Researcher: How does an antibody grip a surface crowded with carboxylates, with lysines among them and only a little hydrophobic area? That is the problem posed by this site on a bacterial DUF6429 domain-containing protein.

The target sequence is: MEEKIKELTLLLMYLTSFTERGYDVKKAWKGYDFDIMNNLDEQGFINSGRNRNKSVVITEDGEKYAEELIKKYGVEQ

The starting antibody Fv is: VH: EVQLVESGGGLVQPGGSLRLSCAASGFELEYFSLNWVRQAPGKGLEWVSWIRSNGKKMYYADSVKGRFTISRDNAKNSLSLQMNSLRDEDTAVYYCARGFGSAYPKSRNVWGQGTTVTVSS VL: DIQMTQSPSSVSASVGDRVTITCRASQGIDNYLAWYQQKPGKAPKFLIYAASSLASGVPSRFSGSGSGTDFTLTISSLQPEDFATYYCLQNHSHPLTFGGGTKVEIK

Structure prediction before any mutation:
């Protein structure tokens, strides 16, 4: 289902996220389905910033939702 | 260097209006949801309102619904609270804050110093 | 709405004492609970997130425990700088709600 794929996309972005030195946010690489990424951006879970960046920021809301998805999908940390 | 600074507090009569502002520096506001929290003299903390990082979703405490409006301008790195139909019980120090809505390990909670609103007849 | 009942409302203690503060949620909130410290005239300071994890720079004498509905903040050996008011916050669901606060004061 399309909604489940969107959820798992955000969850994967979160689980593989990284921080850059001097930045207080988690980032994820671009490369997922464009429509899913745009939807996550519109919902406020990621912030794509400038078009030339190869990464996006996972927002505070995106991190919270991803933590709920960890519980929903039974991901052990 | 990460700071939130509130302004716009003052003395107002019941039924009046006031607009609070919160200026952010040292970080990009657009990555965070934001909150207003208030504290009446000698009382505990009361959450007032929340706005999503992209500005498209807001929540309000029942005590202020219909009277207060939270908004943000990500381009100007600022948060606002429009307060209408003020009542005596709205008298408080008002704080803006980020990082409330997270149970995750790396979020940094940041508060401003507060701005005082006094509603008095 | 989720109500947070915090107890005691105040406690008198001496330097070196062990202090325990509790919060109870009116419904399950998993580990979505934070603890804050506030000194007079200051904004609250973040202590604990996710019920039990220490925020950056918080001394190890602070600890949090609990899950579901019952939560505890413990100060293992009270220091002079720990005399303050402590609040819990549930961030499970909107509206977010604080406990009523616990004032820790010198005996």
């Amino acid at each position: 289902m399309e909604e489940k794929i969107k959820e798992l996309t955000l969850l994967l972005m979160y689980l593989t996220s990284f921080t850059e030195r001097g930045y207080d946010v988690k980032k994820a690489w671009k490369g997922y389905d464009f429509d899913i990424m745009n939807n996550l951006d519109e919902q406020g879970f990621i912030n794509s910033g400038r078009n030339r960046n190869k990464s996006v920021v996972i927002t505070e809301d995106g991190e919270k939702y991803a933590e709920e998805l960890i519980k929903k999908y039974g991901v052990e940390q | 260097e990460v700071q939130l600074v509130e302004s716009g507090g003052g003395l107002v009569q019941p039924g009046g209006s006031l607009r609070l502002s919160c200026a952010a520096s040292g970080f990009e506001l657009e990555y965070f949801s934001l909150n207003w929290v208030r504290q009446a003299p000698g009382k505990g903390l009361e959450w007032v309102s929340w706005i999503r990082s992209n500005g498209k979703k807001m929540y309000y405490a029942d005590s202020v619904k219909g009277r207060f409006t939270i908004s943000r301008d990500n381009a100007k790195n600022s948060l606002s609270l429009q307060m209408n139909s003020l009542r005596d019980e709205d008298t408080a120090v008002y704080y803006c804050a980020r990082g409330f809505g997270s149970a995750y390990p790396k979020s940094r909670n940041v508060w401003g110093q507060g701005t005082t609103v006094t509603v008095s007849s | 709405d989720i109500q947070m009942t915090q107890s005691p409302s105040s406690v008198s203690a001496s330097v070196g004492d062990r202090v325990t503060i509790t919060c109870r949620a009116s419904q399950g909130i998993d580990n979505y609970l934070a603890w804050y410290q506030q000194k007079p005239g200051k904004a609250p300071k973040f202590l604990i997130y996710a019920a039990s994890s220490l925020a950056s720079g918080v001394p190890s004498r602070f600890s949090g425990s609990g899950s579901g509905t019952d939560f505890t903040l413990t100060i293992s050996s009270l220091q002079p700088e720990d005399f303050a008011t402590y609040y819990c916050l549930q961030n499970h669901s909107h509206p977010l709600t604080f406990g009523g606060g616990t004032k820790v004061e010198i005996k």

Modeller: Burying those charges costs them water, which a binder has to compensate for. Every structure and binding effect I describe is computed rather than measured. H: and L: mark the binder's heavy and light chains, unprefixed residues belong to the target, and numbering is sequential along each chain. Each variant is made from the best design so far, the incumbent, and compared with it.

Researcher: I'm deciding whether to order H:F32D, in CDR-H1. Does it bind better or worse than the start?

Modeller: Worse; predicted binding drops. H:Phe32 rests against Val25 and Glu60, while the aspartate cannot be placed reliably. It probably gives up that packing and brings a negative charge near Glu60. The start remains the incumbent.

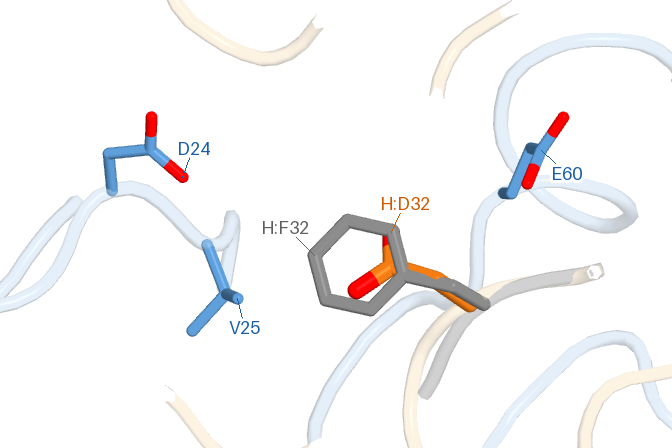
H:F32D is shown with the old side chain gray, the new one orange, and target Asp24, Val25 and Glu60 blue. The close-ups each come from a single predicted structure, whose polar contacts are dashed; the text goes by what most predictions agree on, which may be fewer bonds.

Researcher: Can I order L:Y32R, in CDR-L1, without worrying about losing binding?

Modeller: No, binding is expected to drop. L:Tyr32 hydrogen-bonds to Lys71, and the arginine's position is uncertain. Repulsion from that lysine and nearby Lys64 is a plausible cause.

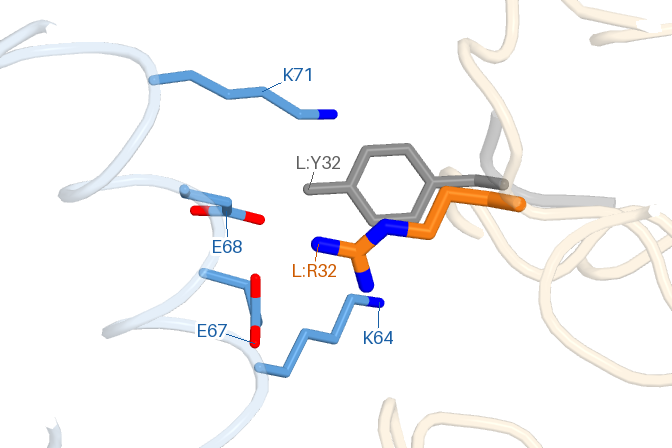
L:Y32R is shown with target Lys64, Glu67, Glu68 and Lys71.

Researcher: Explain briefly how H:Y31H, in CDR-H1, changes binding.

Modeller: It erodes predicted binding. H:Tyr31 lies against Val25, Asn47 and Val57, and its backbone hydrogen-bonds to that of Glu60. Histidine yields no dependable geometry, but its smaller, more polar ring may cover the valines less well.

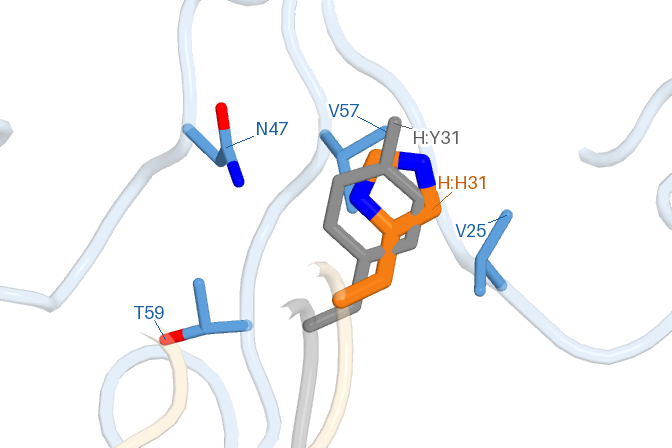
H:Y31H is shown with target Val25, Asn47, Val57 and Thr59.

Researcher: Would one anticipate H:R98K, in CDR-H3, binding less well than the incumbent?

Modeller: Yes, weaker binding is predicted. H:Arg98 forms a salt bridge with Asp24, and where the lysine would sit is unclear. Since both are cations, positive charge alone seems insufficient here.

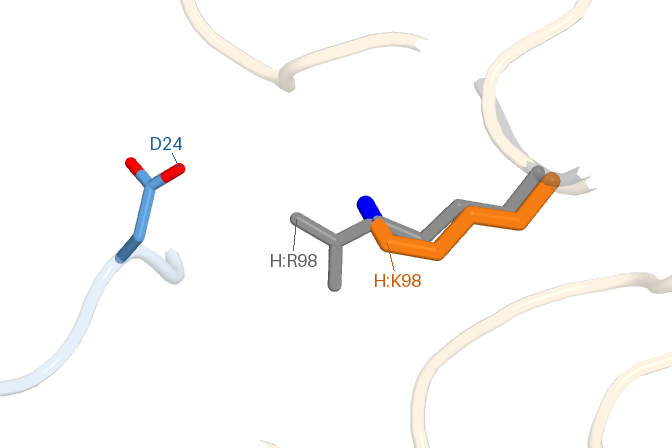
H:R98K is shown with target Asp24.

Researcher: Would H:F32K be preferred for engaging the target?

Modeller: No, the incumbent is predicted to bind better. The ring lying on Val25 and Glu60 is gone, and the lysine has no trustworthy placement. With either charge faring worse, lost aromatic packing is the simplest shared explanation.

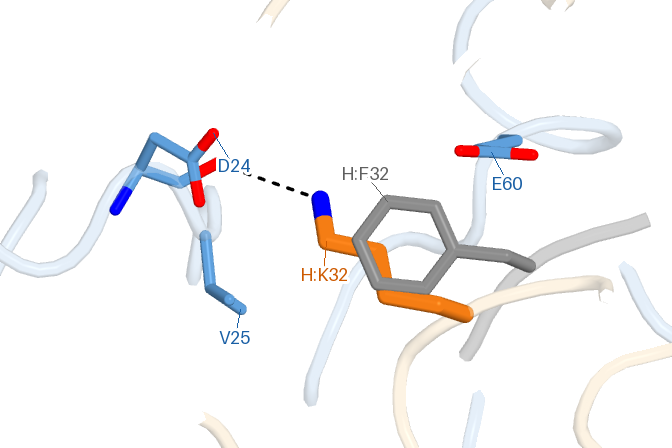
H:F32K is shown with target Asp24, Val25 and Glu60.

Researcher: I'm considering H:Y31I. Does it bind better or worse?

Modeller: Worse; computed binding falls. Isoleucine is hydrophobic, but the prediction cannot settle where it goes. I infer that it lacks the reach and flat face that let tyrosine span Val25, Asn47 and Val57.

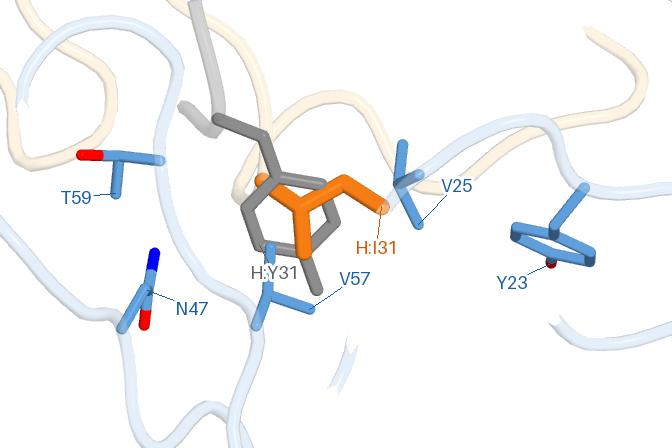
H:Y31I is shown with target Tyr23, Val25, Asn47, Val57 and Thr59.

Researcher: Can I order H:Y31T without risking binding?

Modeller: No, predicted binding drops sharply. Threonine's contacts are uncertain. It keeps a hydroxyl, but on a side chain probably too short to replace the ring against Val25, Asn47 and Val57.

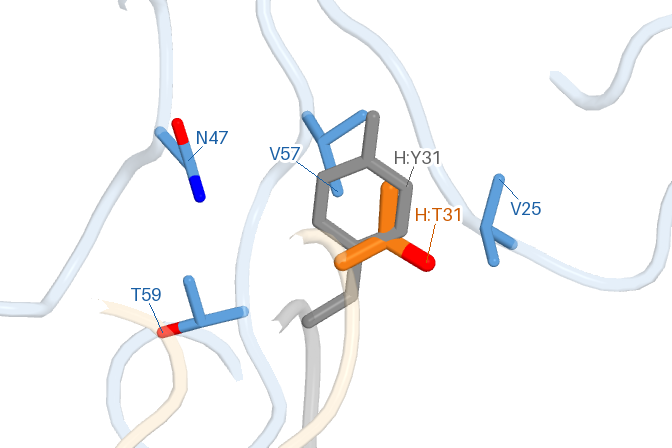
H:Y31T is shown with target Val25, Asn47, Val57 and Thr59.

Researcher: How does L:Y32W change binding?

Modeller: It boosts predicted binding. Tyrosine's hydrogen bond to Lys71 gives way to tryptophan packing against Lys64 and Glu67. Elsewhere, H:Ala103 now meets Glu67, and the backbone of L:His92 hydrogen-bonds to Lys64. Long charged side chains have nonpolar stems, which the broad indole may cover well. This variant becomes the incumbent.

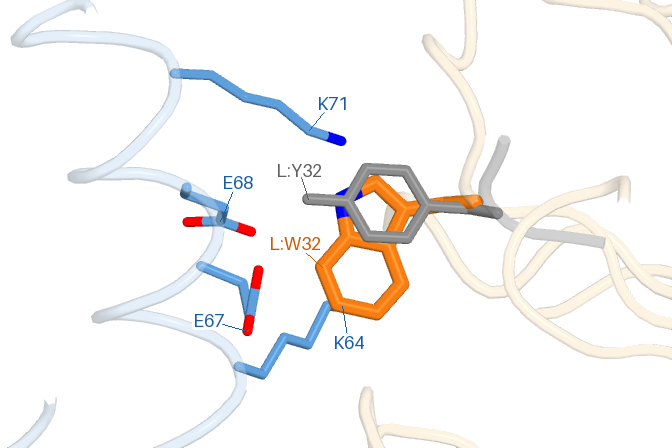
L:Y32W is shown with target Lys64, Glu67, Glu68 and Lys71.

Researcher: Would you anticipate weaker binding from H:S107G, in CDR-H3?

Modeller: No, comparable binding is expected. H:Ser107 only grazes Asp24, and glycine makes no lasting contact, so there seems little to lose. L:Trp32 adds packing against Glu68 without evident benefit. The swap is not kept.

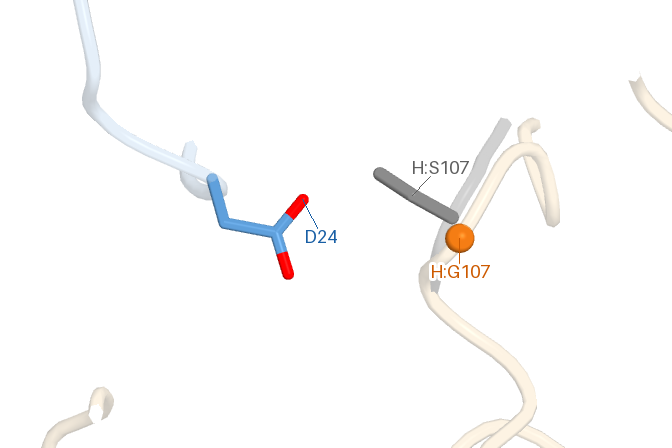
H:S107G is shown with target Asp24.

Researcher: Would H:W50A, in CDR-H2, be preferred over the incumbent?

Modeller: No; neither is predicted to bind better. H:Trp50 just brushes Asp61, and alanine has no persistent contact. H:Arg52 gains packing against Phe45 and Asp61, and H:Ser53 against Thr59, while H:Ser33 loses a hydrogen bond to Glu60. These changes may cancel out. Tryptophan stays.

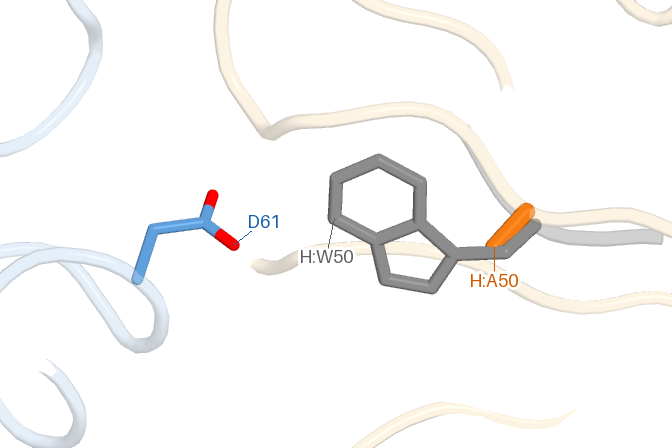
H:W50A is shown with target Asp61.

Researcher: If I order H:Y31V, should I expect better or worse binding?

Modeller: Far worse; predicted binding falls steeply. Valine cannot be located with confidence, and presumably leaves tyrosine's patch on Val25, Asn47 and Val57 poorly covered. It resembles threonine in size and outcome, suggesting that a short branched side chain serves badly here whether polar or not.

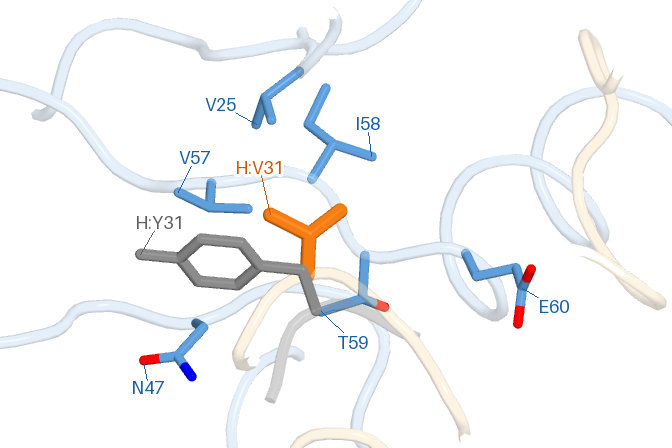
H:Y31V is shown with target Val25, Asn47, Val57, Ile58, Thr59 and Glu60.

Researcher: Can I order H:R52N, in CDR-H2, without losing binding?

Modeller: Yes, binding is predicted to improve. In the incumbent, H:Arg52 hydrogen-bonds to the backbone of Gln43, whereas asparagine only skims Gln43, Gly44 and Asp61. The gains appear next door: H:Ser53 packs against Thr59, and H:Asn54 hydrogen-bonds to the backbone of Asp41. The compact side chain may let the loop seat better. The swap joins L:Y32W in the incumbent.

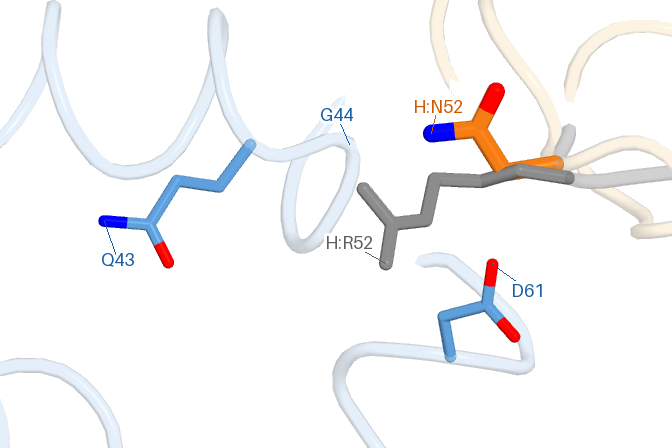
H:R52N is shown with target Gln43, Gly44 and Asp61.

Researcher: What does L:W32D do to binding?

Modeller: It leaves predicted binding as is. Packing against Lys64 and Glu67 is traded for a salt bridge with Lys71, and L:His92 loses its backbone hydrogen bond to Lys64. Charge pairing can apparently stand in for the ring, which also fits arginine's poor showing here. Tryptophan is retained.

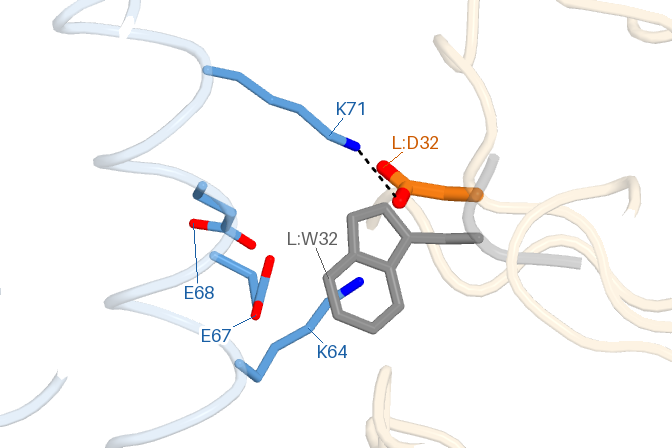
L:W32D is shown with target Lys64, Glu67, Glu68 and Lys71.

Researcher: Would one expect L:H92N, in CDR-L3, to bind less well?

Modeller: No, similar binding is predicted. Both residues hydrogen-bond to Lys64 through their backbone, which probably explains the tolerance. L:Asp30 regains a salt bridge with Lys71 seen in the start, to no clear advantage. The incumbent stands.

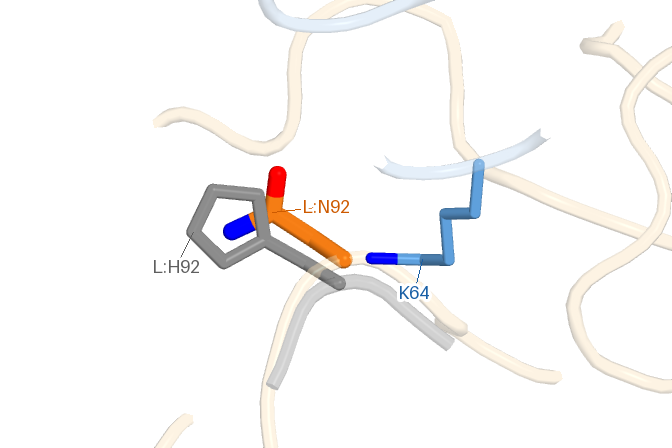
L:H92N is shown with target Lys64.

Researcher: With H:Asn52 now in place, would H:S107G be preferred?

Modeller: No; modelled binding is about the same. Again only a glancing contact with Asp24 disappears, so this side chain seems to contribute little in either background. Serine stays.

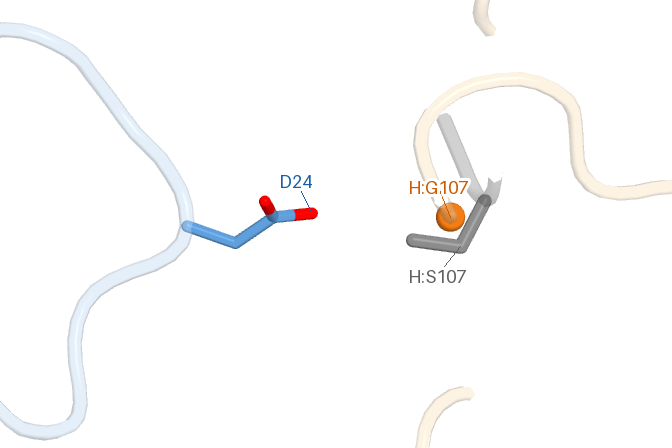
H:S107G is shown beside target Asp24.

Researcher: I'm weighing H:G101L, in CDR-H3. Does it bind better or worse?

Modeller: Better; predicted binding improves. Leucine keeps glycine's backbone hydrogen bond to Glu60 and adds packing against Glu60 and Lys64, while H:Asn54 settles against Gly44. The new side chain plausibly fills empty space over the stems of those charged residues. It is carried into the incumbent.

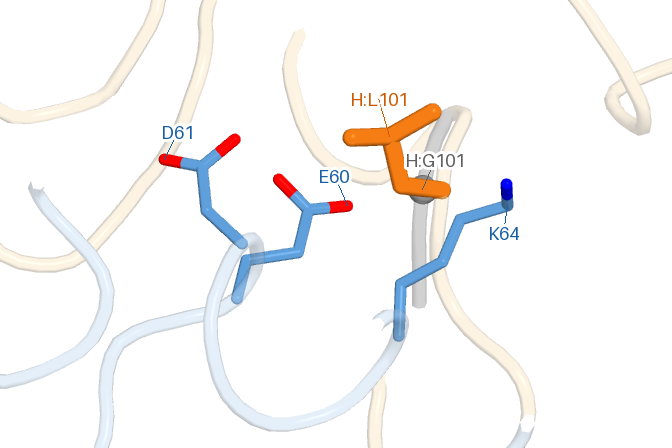
H:G101L is shown with target Glu60, Asp61 and Lys64.

Researcher: How does H:R98H affect binding?

Modeller: It weakens predicted binding. In this incumbent H:Arg98 has no stable target contact, and neither does histidine, so the contacts don't explain the result. Since lysine also fared worse, arginine may support the shape of CDR-H3. It stays.

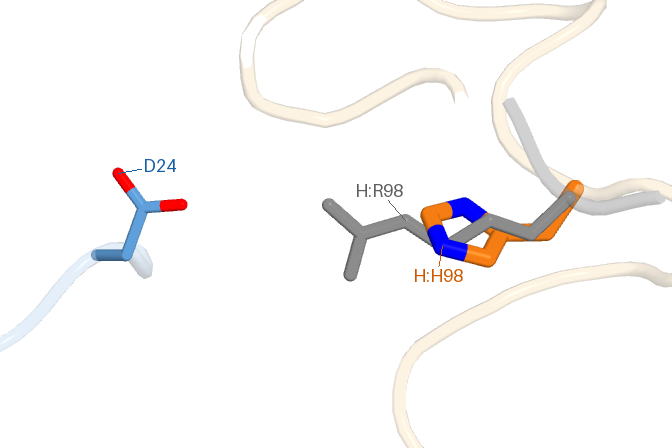
H:R98H is shown with target Asp24.

Researcher: Would you anticipate H:N52H binding less well than the incumbent?

Modeller: Yes, much weaker binding is predicted. Where asparagine lightly touches Gln43, Gly44 and Asp61, histidine presses against Gly44, and the binder shifts on the target. H:Ser53 loses its packing with Thr59, and H:Asn54 its hydrogen bonds to the backbones of Asp41 and Glu42. A rigid ring may be harder to accommodate than either a small amide or a flexible arginine. Asparagine stays.

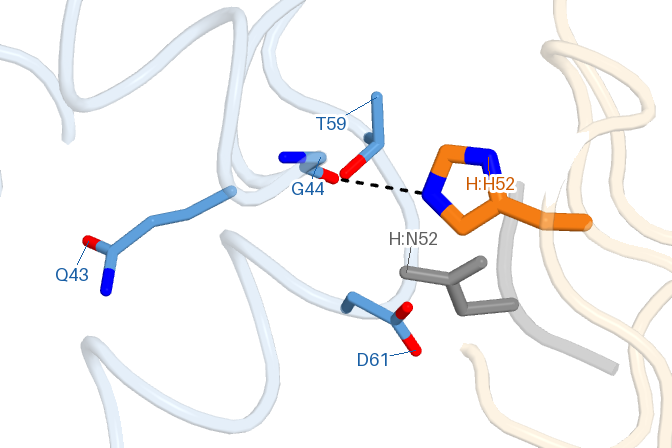
H:N52H is shown with target Gln43, Gly44, Thr59 and Asp61.

Researcher: Which design ranks best overall?

Modeller: The one carrying L:Y32W + H:R52N + H:G101L. It is predicted to bind far better than the start, and its interface is modelled with confidence.

Its sequence is: VH: EVQLVESGGGLVQPGGSLRLSCAASGFELEYFSLNWVRQAPGKGLEWVSWINSNGKKMYYADSVKGRFTISRDNAKNSLSLQMNSLRDEDTAVYYCARGFLSAYPKSRNVWGQGTTVTVSS VL: DIQMTQSPSSVSASVGDRVTITCRASQGIDNWLAWYQQKPGKAPKFLIYAASSLASGVPSRFSGSGSGTDFTLTISSLQPEDFATYYCLQNHSHPLTFGGGTKVEIK

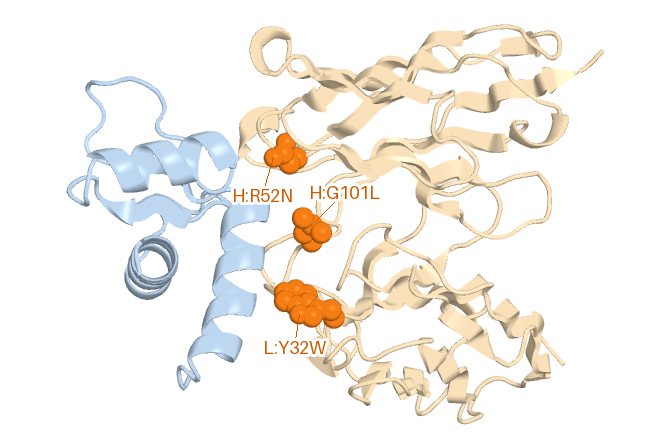
The whole final complex is shown with the target pale blue, the binder pale orange, and side chains that differ from the start as orange spheres.

Researcher: So what does this target want from a binder?

Modeller: The predictions favor hydrogen bonds to its charged groups, combined with packing over their stems. Glu60 is the hub: it bonds to H:Ser33 and to the backbones of H:Tyr31, H:Phe100, H:Leu101 and H:Ser102. Around it, they favor large aromatics at H:Tyr31, covering Val25, Asn47 and Val57, and at H:Phe32, with a hydrophobic H:Leu101 against Glu60 and Lys64.

In CDR-H2 they favor a compact H:Asn52, with H:Ser53 engaging Gly44, Thr59 and Asp61, and H:Asn54 reaching the backbones of Asp41 and Glu42. Along the lysine-bearing helix, L:Trp32 covers Lys64 and Glu67, though an aspartate paired with Lys71 does about as well. H:Tyr104 bonds to Tyr14 and Glu67, L:Asn31 to Lys71, and the CDR-L3 backbone to Lys64, but no variant tests the need for those bonds.

The predictions tolerate the swaps tried at H:Trp50, H:Ser107 and L:His92. They argue against shrinking H:Tyr31, putting a charge in place of H:Phe32, replacing H:Arg98, introducing histidine at H:Asn52, or using arginine where L:Trp32 faces the lysines.